# Changing a nanobody against endonuclease V

The target was endonuclease V from an unclassified Pseudanabaena: MIFAVDVDYRSGKAVAAGIVFHDWEAHTPDSTFITQTDQVAEYQPGEFYKREMPIILLLLEKLPQLPKIIVIDGYVYLDRYQKAGLGYHLYNALNAQAAVIGVAKSRFKDIPTEAEVFRSDSHRPLYVTAIGIEESEARDLIKKMHGNHRLPTMLKAVDRLCRDSLLIPNPSL

The starting binder was a 115-residue nanobody: QVQLVESGGGLVQAGGSLRLSCAASGFTLRPILAAWYRQAPGKEREWVAAINLLQGDTKYADSVKGRFTISRDNAKNTVYLQMNSLKPEDTAVYYCYVLSVDRYWGQGTQVTVSA

Predicted starting complex, target first:
């Protein structure tokens, strides 16, 4: 079981969406989940994980079991010295029971070139970091995911679901 | 090519009922979410109801709770909005929205509720 997540913010609220799939080449999710919270920590530079991790943990509680692999929008490691990112903190919060793959769209300072993954004919890489699974294996899995674009079909789907979740839980825009 | 075909709109007296349908076709990636929106003249488009097409969970705007019911028939790739106890304030163009990986909108169907 693979679980891809994304988080979005609006006026004092956080929304998280998740997609379950079992085949890395899947083009349709098996199930989807959405949650929101009014309890959002203030943004602190360098401590962004304190805003995202609590709602990701709430989202994981909706699952019948812990996924084998969690895919996040962001980093496990922030540099070549393995400075902890959101993915590292999530892995530790789950007592190392689930592997975490971070897929970022933008280069964070000092990310090694080995993290770069080029998909299809895109000239802009994704940046892939991982813990609980070999990073080279994680890069290969992200590269083979369904889709002929820079962003895999399943990761685009969870992003869209997250951004459009305003449609479901709350009429205030 | 994806097509959303809306039907069931029209003129009805207050207290009456209408059932809107949104028939979806041409999807290569299975739809995961459907919703209904509405837009009254001079107003912004507002969300009415949503359904998770994989699991069946539903949500409603406060203004329609208890009066409207969203449902699906996955075999027919069709989403419905049953509208009961209609009020003049429900007068609007109703739009079907479907998400797969991309977003799709119907053309809208007019619902007019006379006093």
């Amino acid at each position: 079981m693979i679980f891809a997540v994304d988080v979005d913010y609006r006026s004092g609220k956080a929304v998280a969406a998740g997609i379950v799939f079992h085949d890395w080449e899947a083009h349709t999710p098996d199930s989807t989940f959405i949650t929101q919270t009014d309890q959002v920590a203030e943004y602190q530079p360098g401590e962004f994980y304190k805003r995202e991790m609590p709602i990701i943990l709430l989202l994981l509680e909706k699952l019948p079991q812990l996924p084998k692999i969690i895919v996040i929008d962001g980093y496990v490691y922030l540099d070549r010295y393995q400075k902890a990112g959101l993915g590292y903190h999530l892995y530790n919060a789950l007592n190392a029971q689930a592997a975490v793959i971070g897929v970022a769209k933008s280069r964070f300072k000092d990310i090694p070139t080995e993290a770069e993954v080029f998909r299809s004919d895109s000239h802009r890489p994704l940046y892939v970091t991982a813990i609980g699974i070999e990073e080279s294996e994680a890069r290969d899995l992200i590269k083979k995911m369904h889709g002929n674009h820079r962003l895999p079909t399943m990761l685009k789907a969870v992003d869209r679901l997250c951004r459009d979740s305003l449609l479901i839980p709350n009429p205030s825009l | 090519q994806v097509q959303l075909v809306e039907s069931g709109g029209g003129l009805v007296q207050a207290g009456g009922s209408l059932r809107l349908s949104c028939a979806a076709s041409g999807f290569t990636l299975r739809p995961i979410l459907a919703a209904w929106y509405r837009q009254a003249p001079g107003k912004e488009r507002e969300w009415v109801a949503a359904i998770n097409l994989l699991q069946g969970d539903t949500k409603y705007a406060d203004s329609v709770k208890g009066r409207f019911t969203i449902s699906r028939d996955n075999a027919k790739n069709t989403v419905y909005l049953q509208m009961n106890s209609l009020k003049p304030e429900d007068t609007a163009v109703y739009y079907c929205y479907v998400l797969s990986v991309d977003r799709y909108w119907g053309q809208g169907t007019q619902v007019t509720v006379s006093a």

The site combined a loop and strand of the target, around H27 to I34, with a helix carrying K156, R160, L161 and D164. The nanobody's CDR1 and CDR2 loops met the loop and strand, CDR3 lay against the helix, and the framework touched the target's tail near L167. Numbering is sequential along each chain, with no antibody scheme applied. All structures here were computed, and the outcomes are predictions drawn from them rather than measurements. Each design was made from the best so far, called the template.

1. K59R changed a CDR2 lysine that grazed target I168. This was predicted to be neutral, and the template stayed. The arginine rested on target L167, apparently trading one tail contact for another while keeping the positive charge.

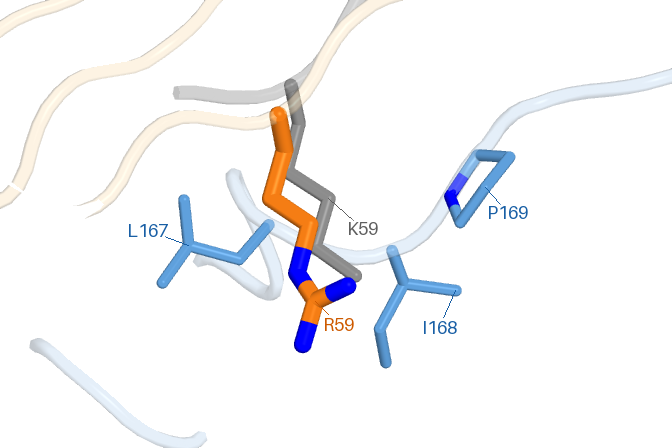
K59R near target L167, I168 and P169, with the old side chain gray, the new one orange and target residues blue. These views use one predicted model apiece and draw its polar contacts as dashes; the text goes by what most predictions agree on, which may be fewer bonds.

2. T28V changed a CDR1 residue with no steady target contact, while Q55E changed a CDR2 glutamine that touched target S31 and hydrogen-bonded to the backbone of target T32. Predicted affinity fell sharply, and no reliable pose emerged. Glutamate cannot donate a hydrogen bond as glutamine does, which may have mattered, but the changes were not separated.

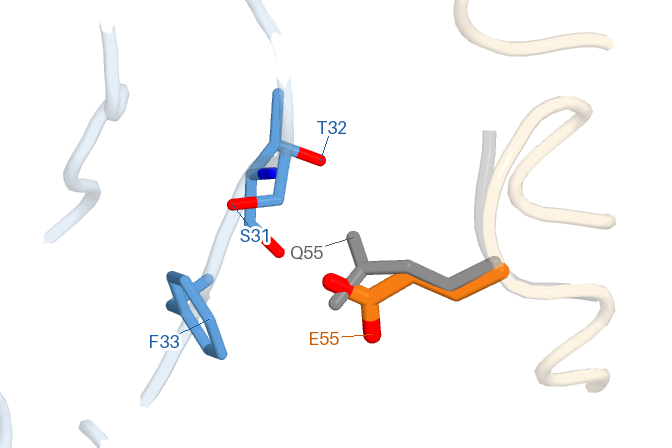
Q55E laid onto the template's pose, beside target S31, T32 and F33.

3. I32F replaced a CDR1 isoleucine that leaned on target P29. Predicted affinity increased, and this became the template. The phenylalanine kept that contact and also reached target T32 and A157, suggesting that the larger ring bridged the loop, strand and helix. Elsewhere, binder V101 gained target T153, while binder Y37 lost target L167.

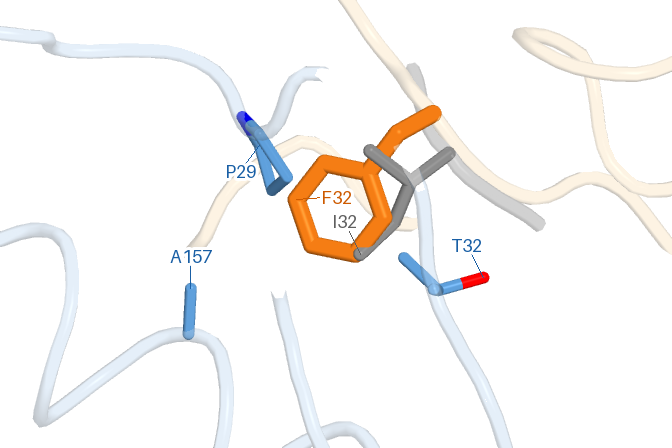
I32F among target P29, T32 and A157.

4. K59R returned on the new template, where the lysine lay against target L167. Predicted affinity hardly moved, and the change was not kept. The arginine touched target P171 instead, another exchange along the tail with no evident benefit.

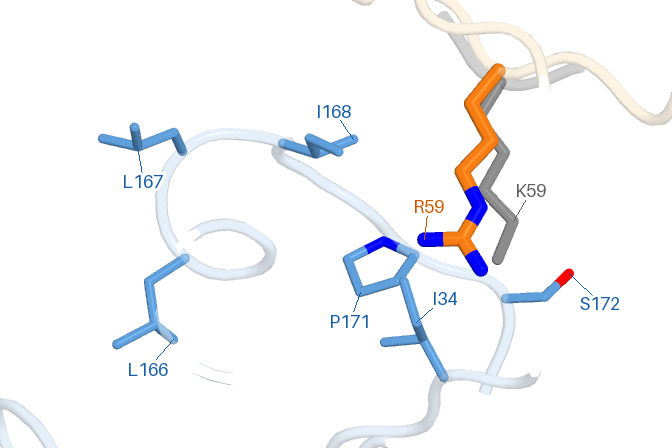
K59R with target I34, L167 and P171.

5. L33H in CDR1 was paired with K59R; the old residues touched target L166 and L167, respectively. The pair was predicted to be beneficial, and both were carried forward. The histidine met L161 on the target helix, the arginine only brushed target I34 and L167, and binder N52 gained a hydrogen bond to the backbone of target T32. Since K59R alone had been neutral, the gain probably came from the histidine or the combination.

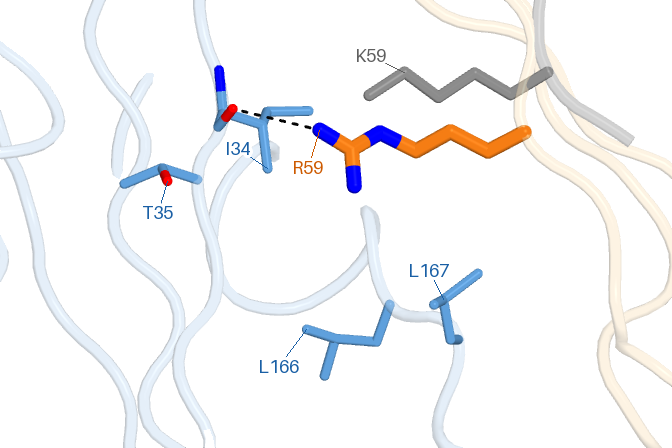
K59R beside target I34, T35, L166 and L167.

6. F32L replaced the binder ring that now contacted target P29, T32, A157 and L161. Predicted affinity decreased greatly. Of those partners, leucine retained only P29. The pose shifted, and binder R30 and N52 lost hydrogen bonds to the target backbone, although binder H33 gained one to target T32. Hydrophobicity without the ring's reach seemed insufficient.

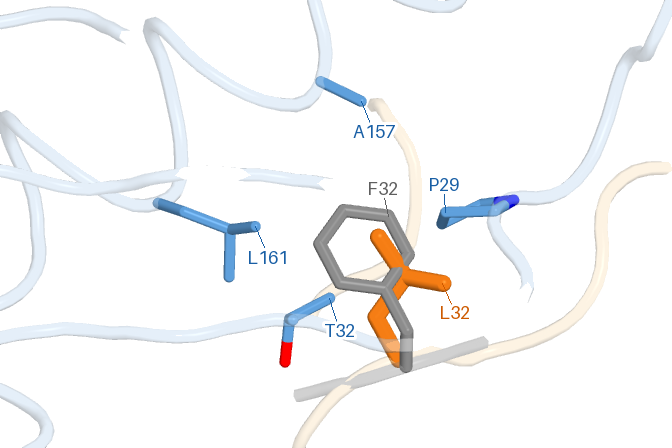
F32L among target P29, T32, A157 and L161.

7. F32V put valine in place of the same ring, between target P29 and the helix. This was predicted to be very harmful, and the binder could not be placed with confidence. A short, branched side chain presumably could not span the gap.

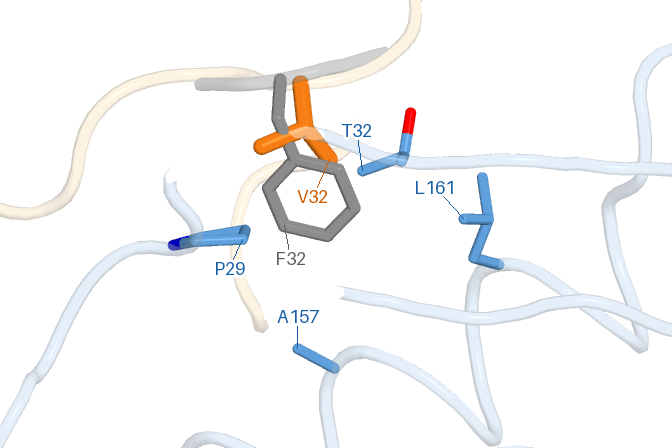
F32V with target P29, T32, A157 and L161.

8. H33V and R59W changed the histidine against target L161 and the arginine skimming target I34 and L167. Predicted affinity fell. Valine scarcely reached target L161, while tryptophan settled on target I168 and P171. Binder V101 also lost its backbone hydrogen bond to target R160. Tail contacts may have been poor compensation for a looser fit on the helix, though neither change was tested alone.

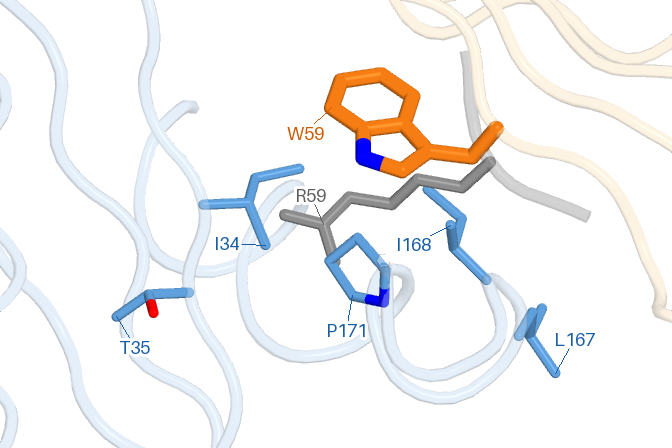
R59W near target I34, L167, I168 and P171.

9. F32V was combined with R103V. The ring bridged target P29 and the helix, while the CDR3 arginine formed a salt bridge with target D164, close to the like charges of target R160 and R163. The pair was predicted to be strongly deleterious and gave no dependable pose. F32V had done as much alone, so the effect of R103V remained unknown.

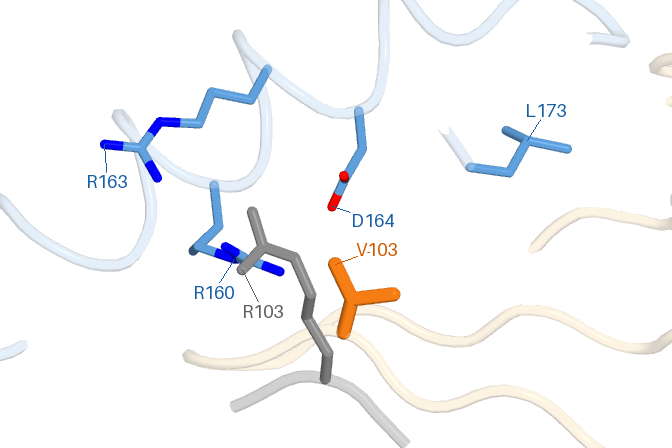
R103V beside target R160, R163 and D164.

10. F32T replaced that bridging ring, and L99R replaced a CDR3 leucine nestled against target R160 and L161. Predicted affinity dropped steeply, leaving the binding geometry uncertain. Threonine probably lacked the reach, and the new arginine may have been repelled by target R160. Either could explain the result.

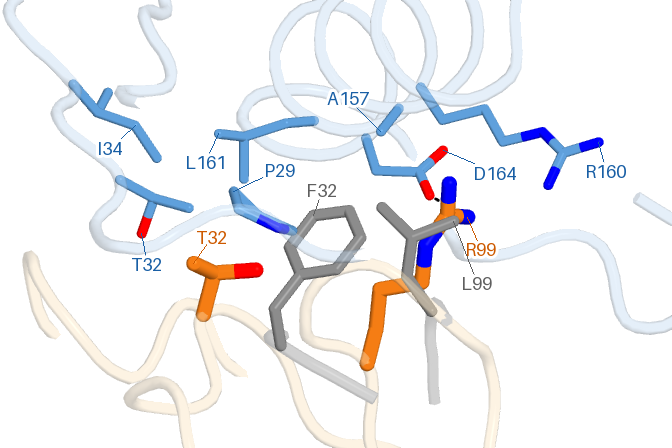
L99R and F32T with target P29, T32, A157, R160 and L161.

11. L99F alone enlarged the leucine on target R160 and L161. A large decrease in predicted affinity followed. The new ring kept those partners and added target L167, but the pose moved and binder F32 lost target A157 and L161. The extra bulk seemed to push its neighbor off the helix.

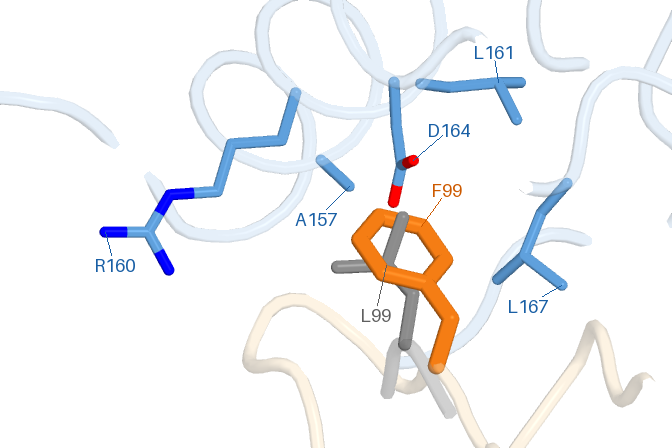
L99F among target A157, R160, L161 and L167.

12. Q55I changed the glutamine that lay on target S31 and bonded to the backbone of target T32. It was predicted to be highly deleterious, with no convincing pose. An isoleucine side chain cannot form hydrogen bonds, so this result, in keeping with design 2, pointed to a need for the amide.

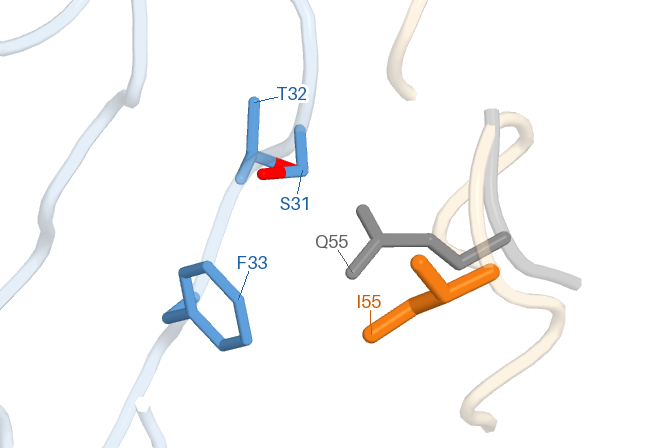
Q55I beside target S31, T32 and F33.

13. L29Y replaced a CDR1 leucine resting on target H27. Predicted affinity rose, and the design became the template. Tyrosine kept that contact and extended to target H146, both touching it and hydrogen-bonding to it. A ring tipped with a hydroxyl likely suited these histidines, even though CDR3 gave up some packing on target K156 and D164.

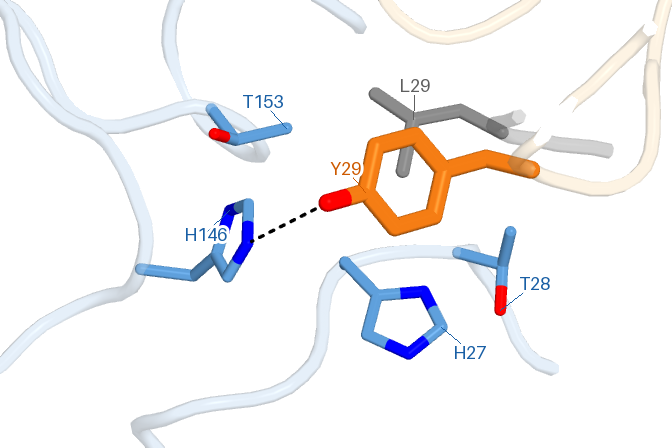
L29Y with target H27, T28, H146 and T153.

14. R30T shortened a CDR1 arginine that only grazed target T28 and P29. The change was predicted to be harmless but offered no gain, so the template stood. Threonine likewise just brushed target T28, suggesting that this side chain contributed little.

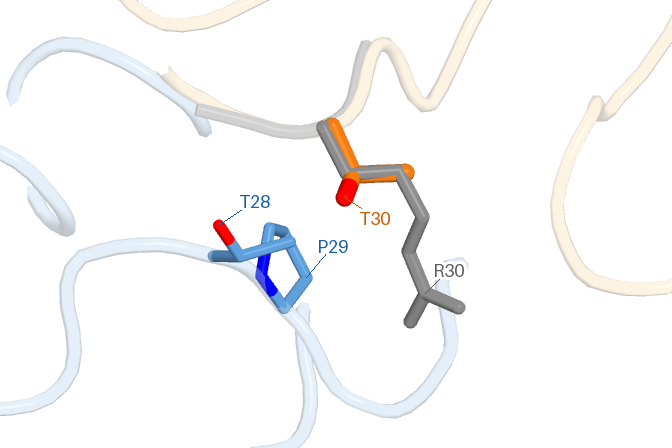
R30T near target T28 and P29.

15. L54N and Q55I altered neighbors in CDR2: the leucine covered target P29 and S31, and the glutamine bonded to the backbone of target T32. Predicted affinity fell far below the template's, and no pose could be trusted. Q55I alone had already been very costly, so L54N could not be judged.

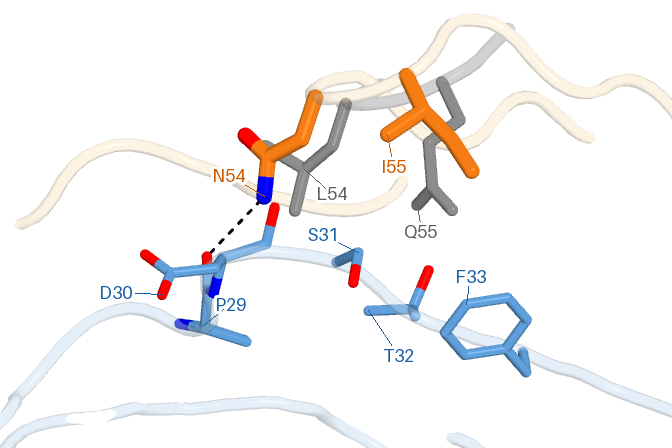
L54N and Q55I along target P29 to F33.

16. Y29F removed the hydroxyl from the tyrosine contacting target H27 and H146, and R103L replaced the arginine paired with target D164. Together they were predicted to be very harmful. Phenylalanine touched only target H27, leucine kept target R160 but lost the salt bridge, and binder R59 let go of target S165. The missing polar interactions were a likely cause, though the cost could not be divided between the changes.

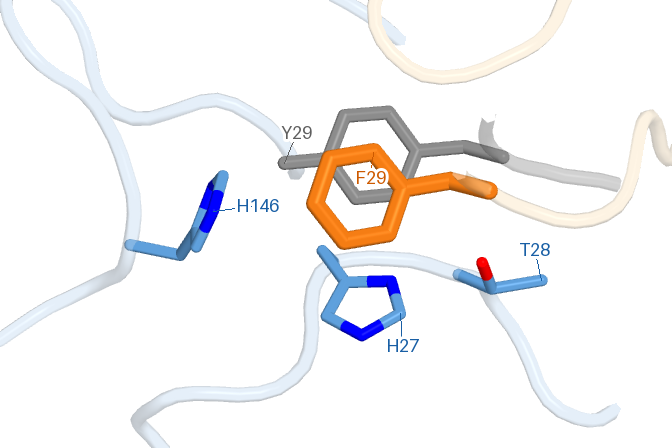
Y29F beside target H27, T28 and H146.

The best overall was design 13, carrying L29Y, I32F, L33H and K59R: QVQLVESGGGLVQAGGSLRLSCAASGFTYRPFHAAWYRQAPGKEREWVAAINLLQGDTRYADSVKGRFTISRDNAKNTVYLQMNSLKPEDTAVYYCYVLSVDRYWGQGTQVTVSA

Its predicted affinity was far higher than the starting nanobody's, and its interface was modeled with moderate confidence.

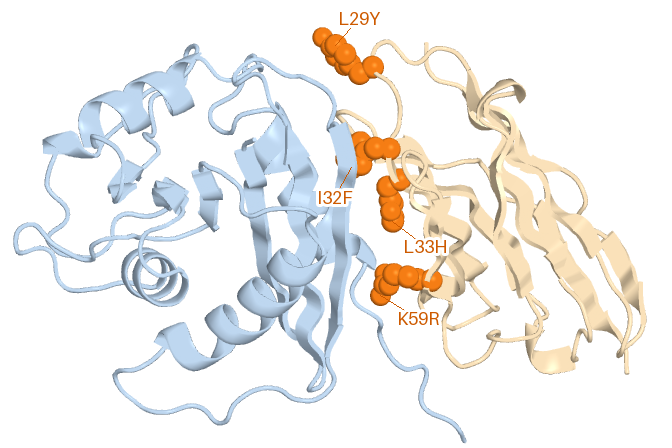
The final complex, with the target pale blue, the binder pale orange and side chains that differ from the start as orange spheres.

Against this target, the predictions favored a binder that joined the loop and strand to the helix. Phenylalanine at binder position 32 spanned them, and tyrosine at 29 added a hydrogen bond to target H146. Glutamine at binder position 55 held the strand's backbone alongside N52, while histidine at 33 and leucine at 99 fitted against target L161. The charged face of the helix was matched by binder D102 on target R160 and by binder Y97 and R103 on target D164, although none of these was tested alone. Binder positions 30 and 59 tolerated the polar replacements tried. The predictions argued against shrinking binder residue 32, replacing the amide at 55, enlarging 99, removing the hydroxyl at 29 together with the charge at 103, or trading contact with the target's helix for contact with its tail.